User: Which surface of this Acinetobacter outer membrane beta-barrel protein does the 64-residue minibinder cover?

Target: MNAAYQVHPKASLWAEYMFQSSDIDYNQFAFGYKYKFLESAKLYSAASLGLGYSWLDDSETDPDFGRVSVELEYFTIPAALEVGYKVSPQVDMFGAFGYQWMFNRDAKVCFEGECVAGNADELDLNGVTYKAGIRYHF

Starting binder: RRRFRPPPGIRIEDGSISFFFTFIFFDSDIDPERLFKQLPPELQDFLSRFPPDKRYFVLEMLLR

Here is the predicted structure of the unmutated complex.
Amino acid sequence: MNAAYQVHPKASLWAEYMFQSSDIDYNQFAFGYKYKFLESAKLYSAASLGLGYSWLDDSETDPDFGRVSVELEYFTIPAALEVGYKVSPQVDMFGAFGYQWMFNRDAKVCFEGECVAGNADELDLNGVTYKAGIRYHF
Amino acid sequence: RRRFRPPPGIRIEDGSISFFFTFIFFDSDIDPERLFKQLPPELQDFLSRFPPDKRYFVLEMLLR
Repeated sequence: MNAAYQVHPKASLWAEYMFQSSDIDYNQFAFGYKYKFLESAKLYSAASLGLGYSWLDDSETDPDFGRVSVELEYFTIPAALEVGYKVSPQVDMFGAFGYQWMFNRDAKVCFEGECVAGNADELDLNGVTYKAGIRYHF
Repeated sequence: RRRFRPPPGIRIEDGSISFFFTFIFFDSDIDPERLFKQLPPELQDFLSRFPPDKRYFVLEMLLR
């Protein structure tokens, strides 16, 4: 129940999980630290930084050389600036803008049962993030 | 090309739970031929078994 840990009145620890199963299977677990540097009756602003692990996999069939599959694993550092609106004492709506560094830790490529694995900095997936959501306070 | 759909997620923090969607826009404009030369030797050897256009296909798949 109480996985949260508060280091400072304006600071908190968080843990998150994201997943998607569509054309690409994406999974990410992260934990980190958030600090509210501005807060009023209706609004707050915070900065967050985390450490995580992500794994992605995809496959596709090519007419010439058959089934091709790719599996990727990353050490991930998400960073963001968050702004929230205090809709009620129990509910916030928030958005965030940030950047996520994904450092490739493993890459596996297979062609019809023949596989090779490795990693490279050129496989790193870094990018801008936008987040939108709702927070419920217990 | 395939689009990376925004994954939904859950965050637990002090006294609260959050539900959200994350949109990620990757910086993946790396030239596939340049990427090939920087892969580990094992991957380079494996991919060299295929014609250049097939290697490009696989590298483009890795870059998306």

Advisor: It covers two target strand edges, pairing a strand with each, while its helices lie against neighboring hairpins. All structures and binding effects here are computed estimates, untested by experiment.

User: Is p.Ser18Glu + p.Phe19Ile + p.Asp27Phe + p.Gln38Arg an improvement over the starting binder?

Advisor: No, it's a predicted step backward. Originally, binder Ser18 and Asp27 hydrogen-bond to target Arg135 and Tyr99, Phe19 pairs with target Ile134, and Gln38 touches target Glu122. The variant cannot be placed reliably, so losing the aspartate's bond is only a possible cause. The start remains the incumbent, the best design so far.

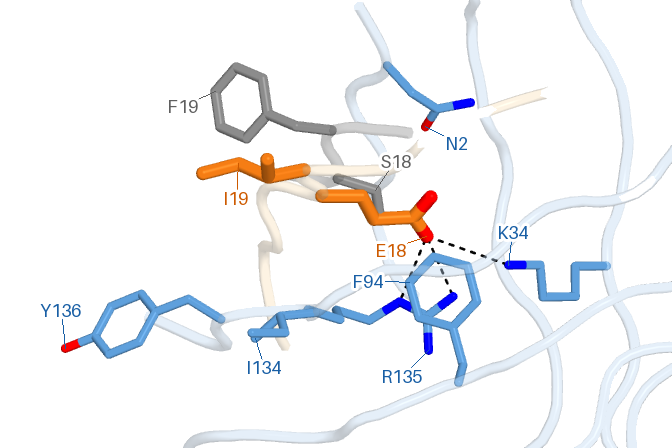
Binder edits p.Ser18Glu + p.Phe19Ile near target Phe94, Ile134 and Arg135, with old side chains gray, new ones orange and target residues blue. The close-ups each come from a single predicted structure, whose polar contacts are dashed; the text goes by what most predictions agree on, which may be fewer bonds.

User: Would p.Leu43Tyr strengthen the binder's grip?

Advisor: No, predicted binding stays roughly where it was. Leucine touches target Val116. Tyrosine also reaches target Ala117 and hydrogen-bonds to the Ala107 and Gly118 backbones, but binder Pro40 loses target Asn119. The cost of burying a hydroxyl may offset the new bonds.

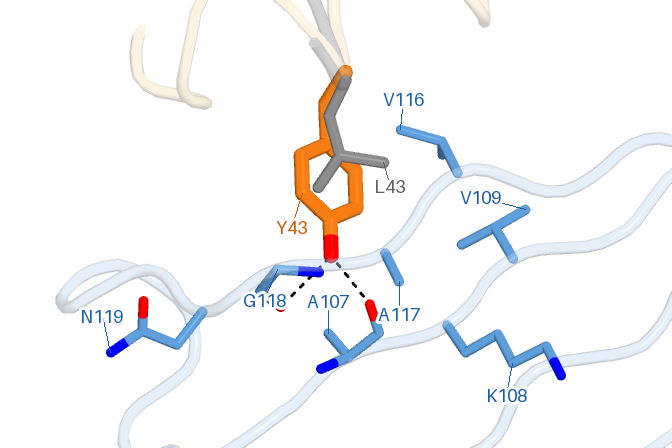
Binder edit p.Leu43Tyr with target Ala107, Val116 and Gly118.

User: Is p.Phe4Ala + p.Arg11Ser + p.Ile17Val + p.Phe25Leu a downgrade?

Advisor: Yes, a predicted downgrade. The original side chains meet target Tyr26, Glu16, Phe138 and Tyr130, respectively. Shrinking them may sacrifice packing and the arginine's salt bridge, though there is no dependable structure to check.

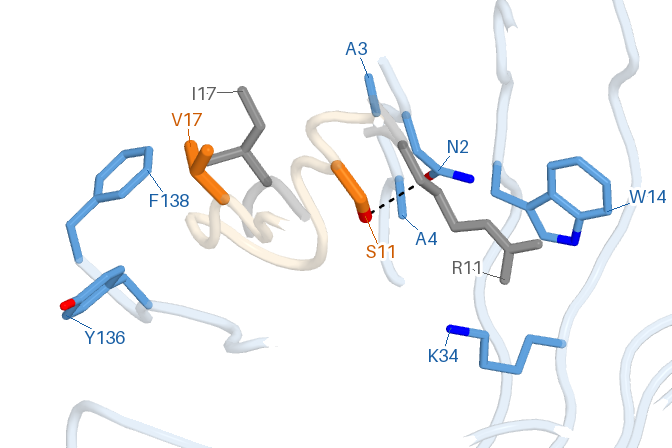
Binder edits p.Arg11Ser + p.Ile17Val with target Trp14, Tyr136 and Phe138.

User: Does p.Phe21Val alone improve on the incumbent?

Advisor: No, it's modeled as a step backward. Binder Phe21 pairs with target Ala132 through its backbone, as valine could too. The variant's placement is uncertain, and the contacts don't explain the loss.

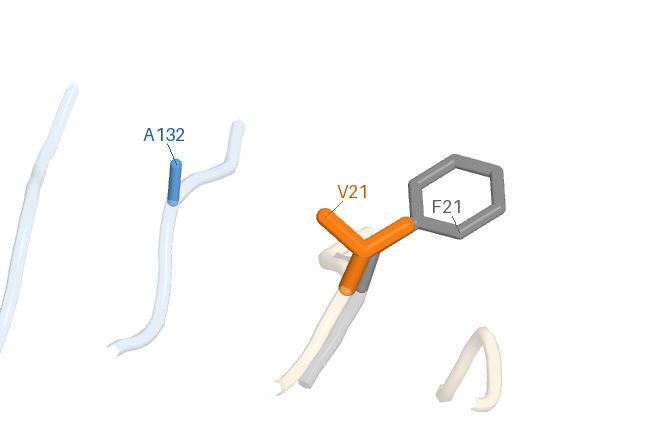
Binder edit p.Phe21Val with target Ala132.

User: Would p.Pro7Leu + p.Leu62Met tighten the grip?

Advisor: Yes, it strengthens predicted binding. Binder Leu7 keeps proline's contacts with target Met18 and Tyr26 and adds Phe19. Binder Met62 keeps target Val70 and Val109 and adds Leu123. Broader hydrophobic contact plausibly outweighs binder Phe4 leaving target Tyr26. Both edits carry forward.

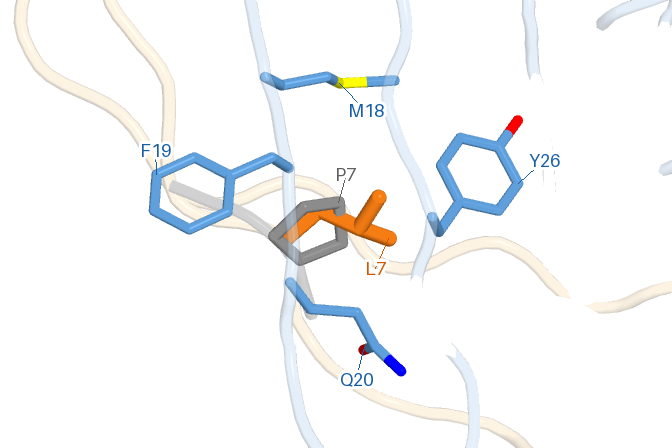
Binder edit p.Pro7Leu with target Met18, Phe19 and Tyr26.

User: Should p.Lys54Met count as a downgrade?

Advisor: No, it's essentially a lateral move in the predictions. Either side chain rests against target Phe65 and Phe111, suggesting that a long, flexible chain suffices. Lysine stays.

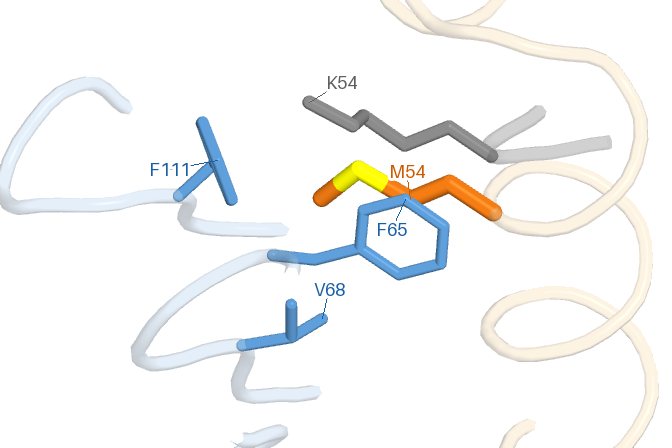
Binder edit p.Lys54Met with target Phe65, Val68 and Phe111.

User: Is p.Arg11Glu + p.Glu13Met + p.Phe25Leu + p.Leu43Tyr an improvement?

Advisor: No, it's a large predicted step backward, with no trustworthy arrangement. In the incumbent, Arg11 forms a salt bridge with target Glu16, and Glu13 with target Lys34 and Arg135. Reversing one charge and removing the other probably spoils that match, though packing against target Tyr130 and Val116 may change too.

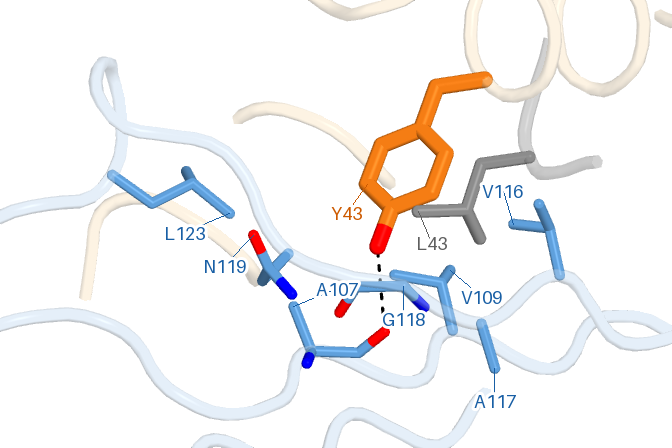
Binder edit p.Leu43Tyr with target Ala107, Val109 and Val116.

User: Would p.Arg3Glu + p.Arg11Tyr + p.Glu13Ser + p.Phe46Leu strengthen binding?

Advisor: No, the predicted grip weakens greatly, and the new contacts are unclear. The same bridging residues disappear, along with binder Arg3, which pairs with target Asp23, and Phe46, which covers target Glu114 and Val116. Lost charge pairing is again a suspect, without being isolated.

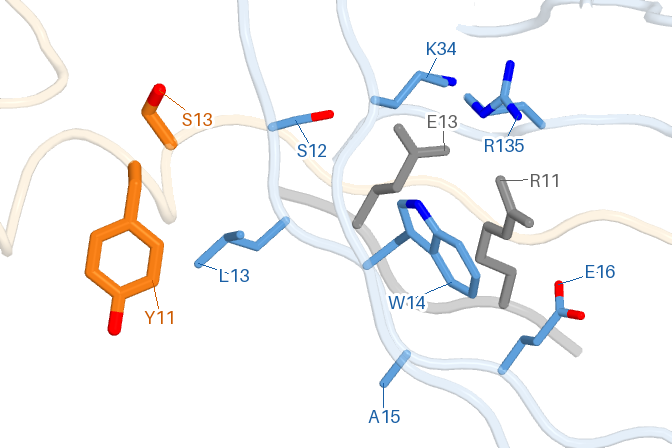
Binder edits p.Arg11Tyr + p.Glu13Ser, overlaid on the incumbent's pose, with target Trp14, Glu16, Lys34 and Arg135.

User: Is p.Arg5Glu + p.Asp14Lys + p.Asp53Gln + p.Arg64Glu a downgrade?

Advisor: Yes, a computed downgrade. The first three original residues lie by target Gln20, Ser12 and Phe65, while binder Arg64 bridges to target Asp58 and Glu60. Those acids could repel a glutamate, but the modeled complex is too uncertain to say.

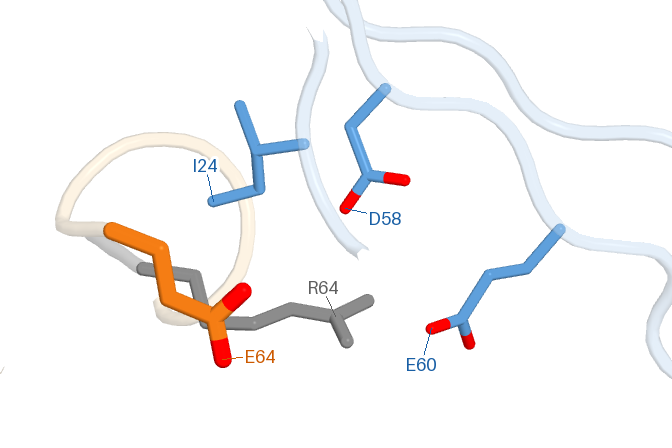
Binder edit p.Arg64Glu with target Ile24, Asp58 and Glu60.

User: Does p.Ser18Asp beat the incumbent?

Advisor: No, it's predicted to be on par. Aspartate still touches target Phe94 and replaces serine's hydrogen bond to target Arg135 with a salt bridge. Binder Glu13 loses its bond to target Ser12, perhaps canceling any gain.

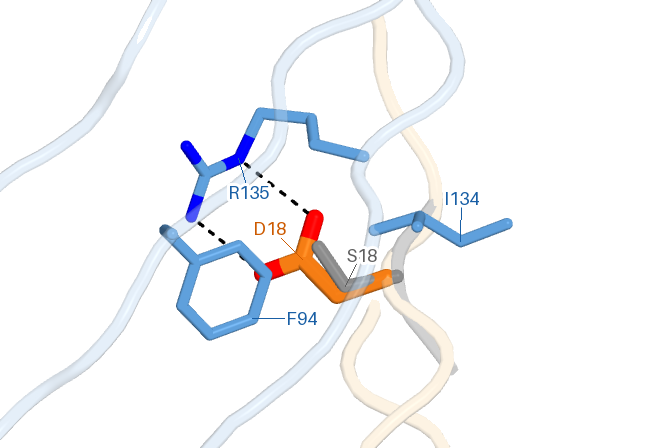
Binder edit p.Ser18Asp with target Phe94 and Arg135.

User: Would p.Phe20Trp + p.Leu35Tyr + p.Gln38Val + p.Met61Asn give a firmer hold?

Advisor: No, it weakens the modeled grip. Binder position 20 loses target Met18, while position 35 shifts from target Leu123 to Glu122, which position 38 still touches. Binder Met61 lies across target Asp58 through Glu60, Val68 and Val70, whereas the shorter, polar asparagine finds no lasting partner. Reduced packing is a likely cause.

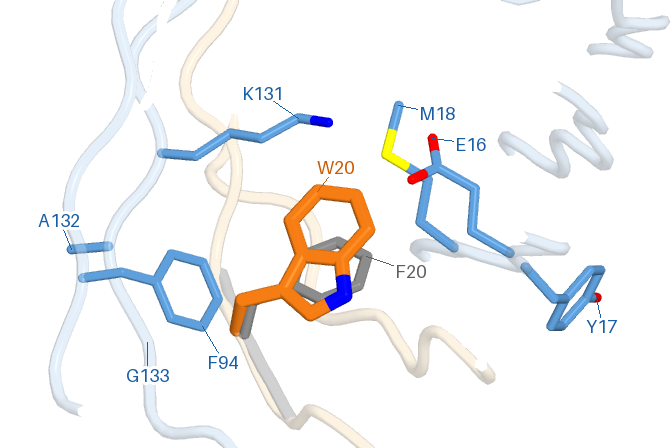
Binder edit p.Phe20Trp with target Glu16, Met18, Phe94 and Lys131.

User: Should p.Pro8Leu + p.Ser18Asp + p.Phe26Tyr + p.Leu43Tyr be considered a downgrade?

Advisor: No, a predicted upgrade, and all four carry forward. Binder Leu8 keeps proline's backbone pairing with target Phe19 and now packs against it. Binder Asp18 bridges to target Arg135, and Tyr43 bonds to the target's Ala107 and Gly118 backbones. Binder Tyr26 keeps target Leu125 but loses Met102. The edits at 18 and 43 are neutral alone, so the gain may come from the others or the combination.

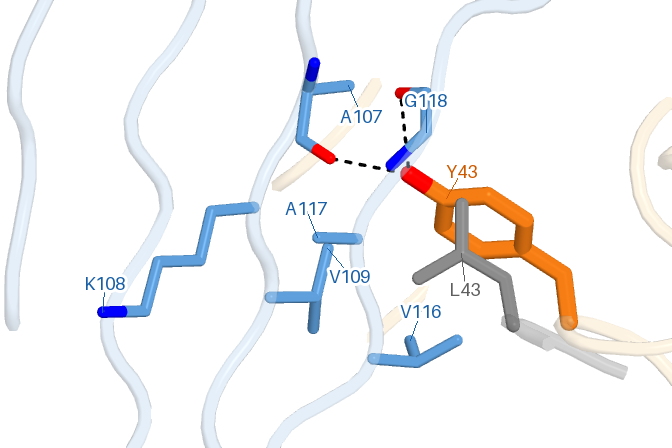
Binder edit p.Leu43Tyr with target Ala107, Val116, Ala117 and Gly118.

User: Is p.Phe50Met an improvement?

Advisor: No, it's computed to be on par, so the incumbent stands. Both side chains lean on target Phe111, which apparently doesn't need an aromatic partner here.

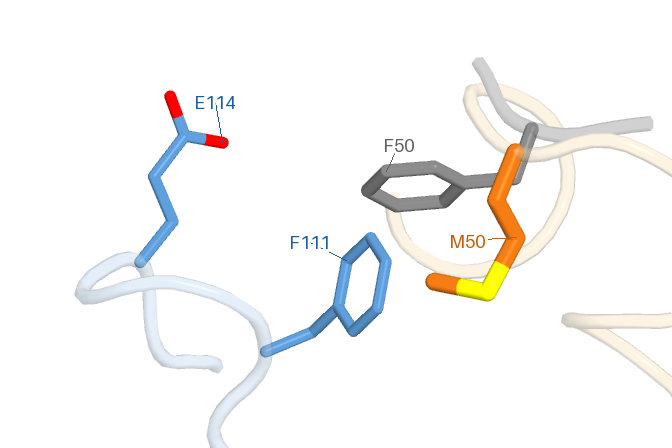
Binder edit p.Phe50Met with target Phe111 and Glu114.

User: Would p.Ile10Val + p.Phe19Leu + p.Phe50Met + p.Phe57Arg strengthen the grip?

Advisor: Yes, predicted binding strengthens, making this the incumbent. Binder Val10 and Leu19 preserve backbone pairing with target Tyr17 and Ile134, and Met50 still meets target Phe111. Binder Arg57 trades phenylalanine's packing against target Asp62, Phe65 and Val68 for a salt bridge with Glu60. A positive charge plausibly suits this acidic stretch, though its contribution isn't isolated.

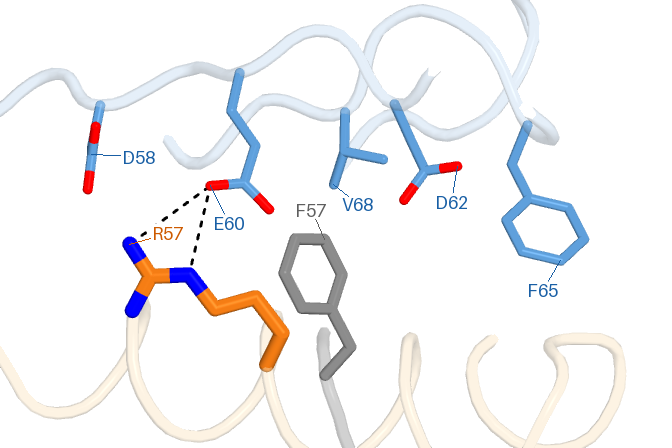
Binder edit p.Phe57Arg with target Asp58, Glu60, Asp62 and Phe65.

User: Is p.Asp14Leu + p.Leu39Ile a downgrade?

Advisor: Yes, a modeled downgrade. Binder Asp14 touches target Ser12, whereas leucine only grazes target Leu13. Binder position 39 goes from brushing target Ala120 and Leu123 to brushing Glu122. These marginal contacts don't clearly explain the loss.

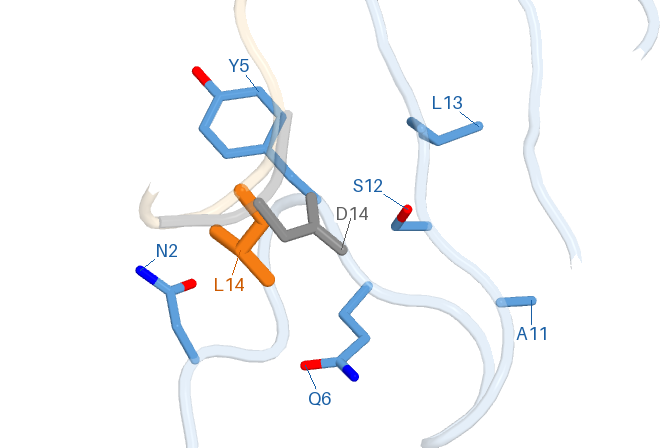
Binder edit p.Asp14Leu with target Ser12 and Leu13.

User: Does p.Arg64Phe improve on the incumbent?

Advisor: Yes, it's a predicted improvement, and it is kept. Arginine touches target Ile24 and bridges to Asp58. Phenylalanine gives up the bridge but settles among target Ile24, Tyr26, Leu56, Leu72, Tyr74 and Leu125. Filling this hydrophobic pocket appears to be worth more than the charge pair.

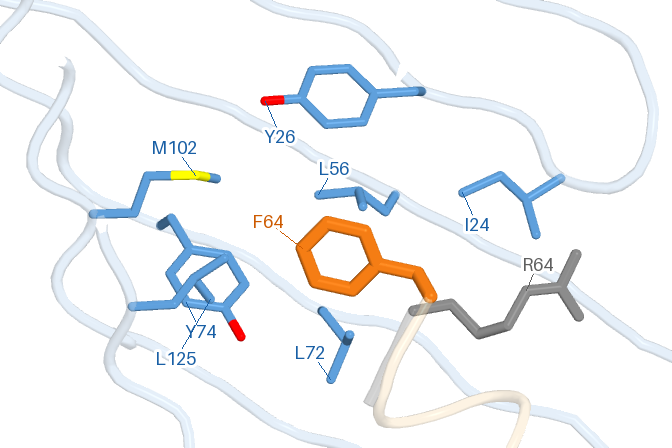
Binder edit p.Arg64Phe with target Ile24, Tyr26, Leu56, Leu72, Tyr74 and Leu125.

User: Which design is best overall?

Advisor: That last variant, which has a confidently modeled interface and is predicted to bind far better than the start.

Its sequence: RRRFRPLLGVRIEDGSIDLFFTFIFYDSDIDPERLFKQLPPEYQDFLSRMPPDKRYRVLEMMLF

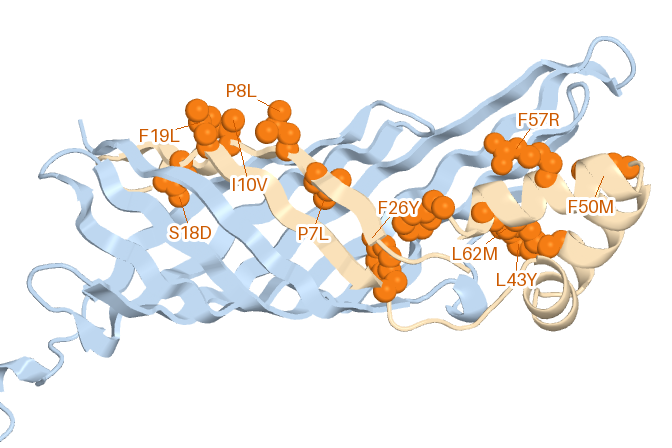
The whole final complex, with the target pale blue, the binder pale orange and side chains that differ from the start as orange spheres.

User: What does this target want from a binder?

Advisor: The predictions favor two binder strands pairing with target Ala15 to Phe19 and Asn126 to Phe138, supported by hydrophobic packing. The clearest gain is binder Phe64 in the pocket around target Leu56 and Tyr74. Binder leucines at 7 and 8, Tyr43 and Met62 also fit, though their gains come only in combinations.

They also favor matched charges: binder Arg11 opposite target Glu16, acids at binder 13 and 18 near target Arg135, and binder Arg57 beside target Glu60. They disfavor valine at binder 21 and, on evidence from combined edits, removing the charges at 11 and 13, replacing Asp27 or shrinking Phe25 or Met61.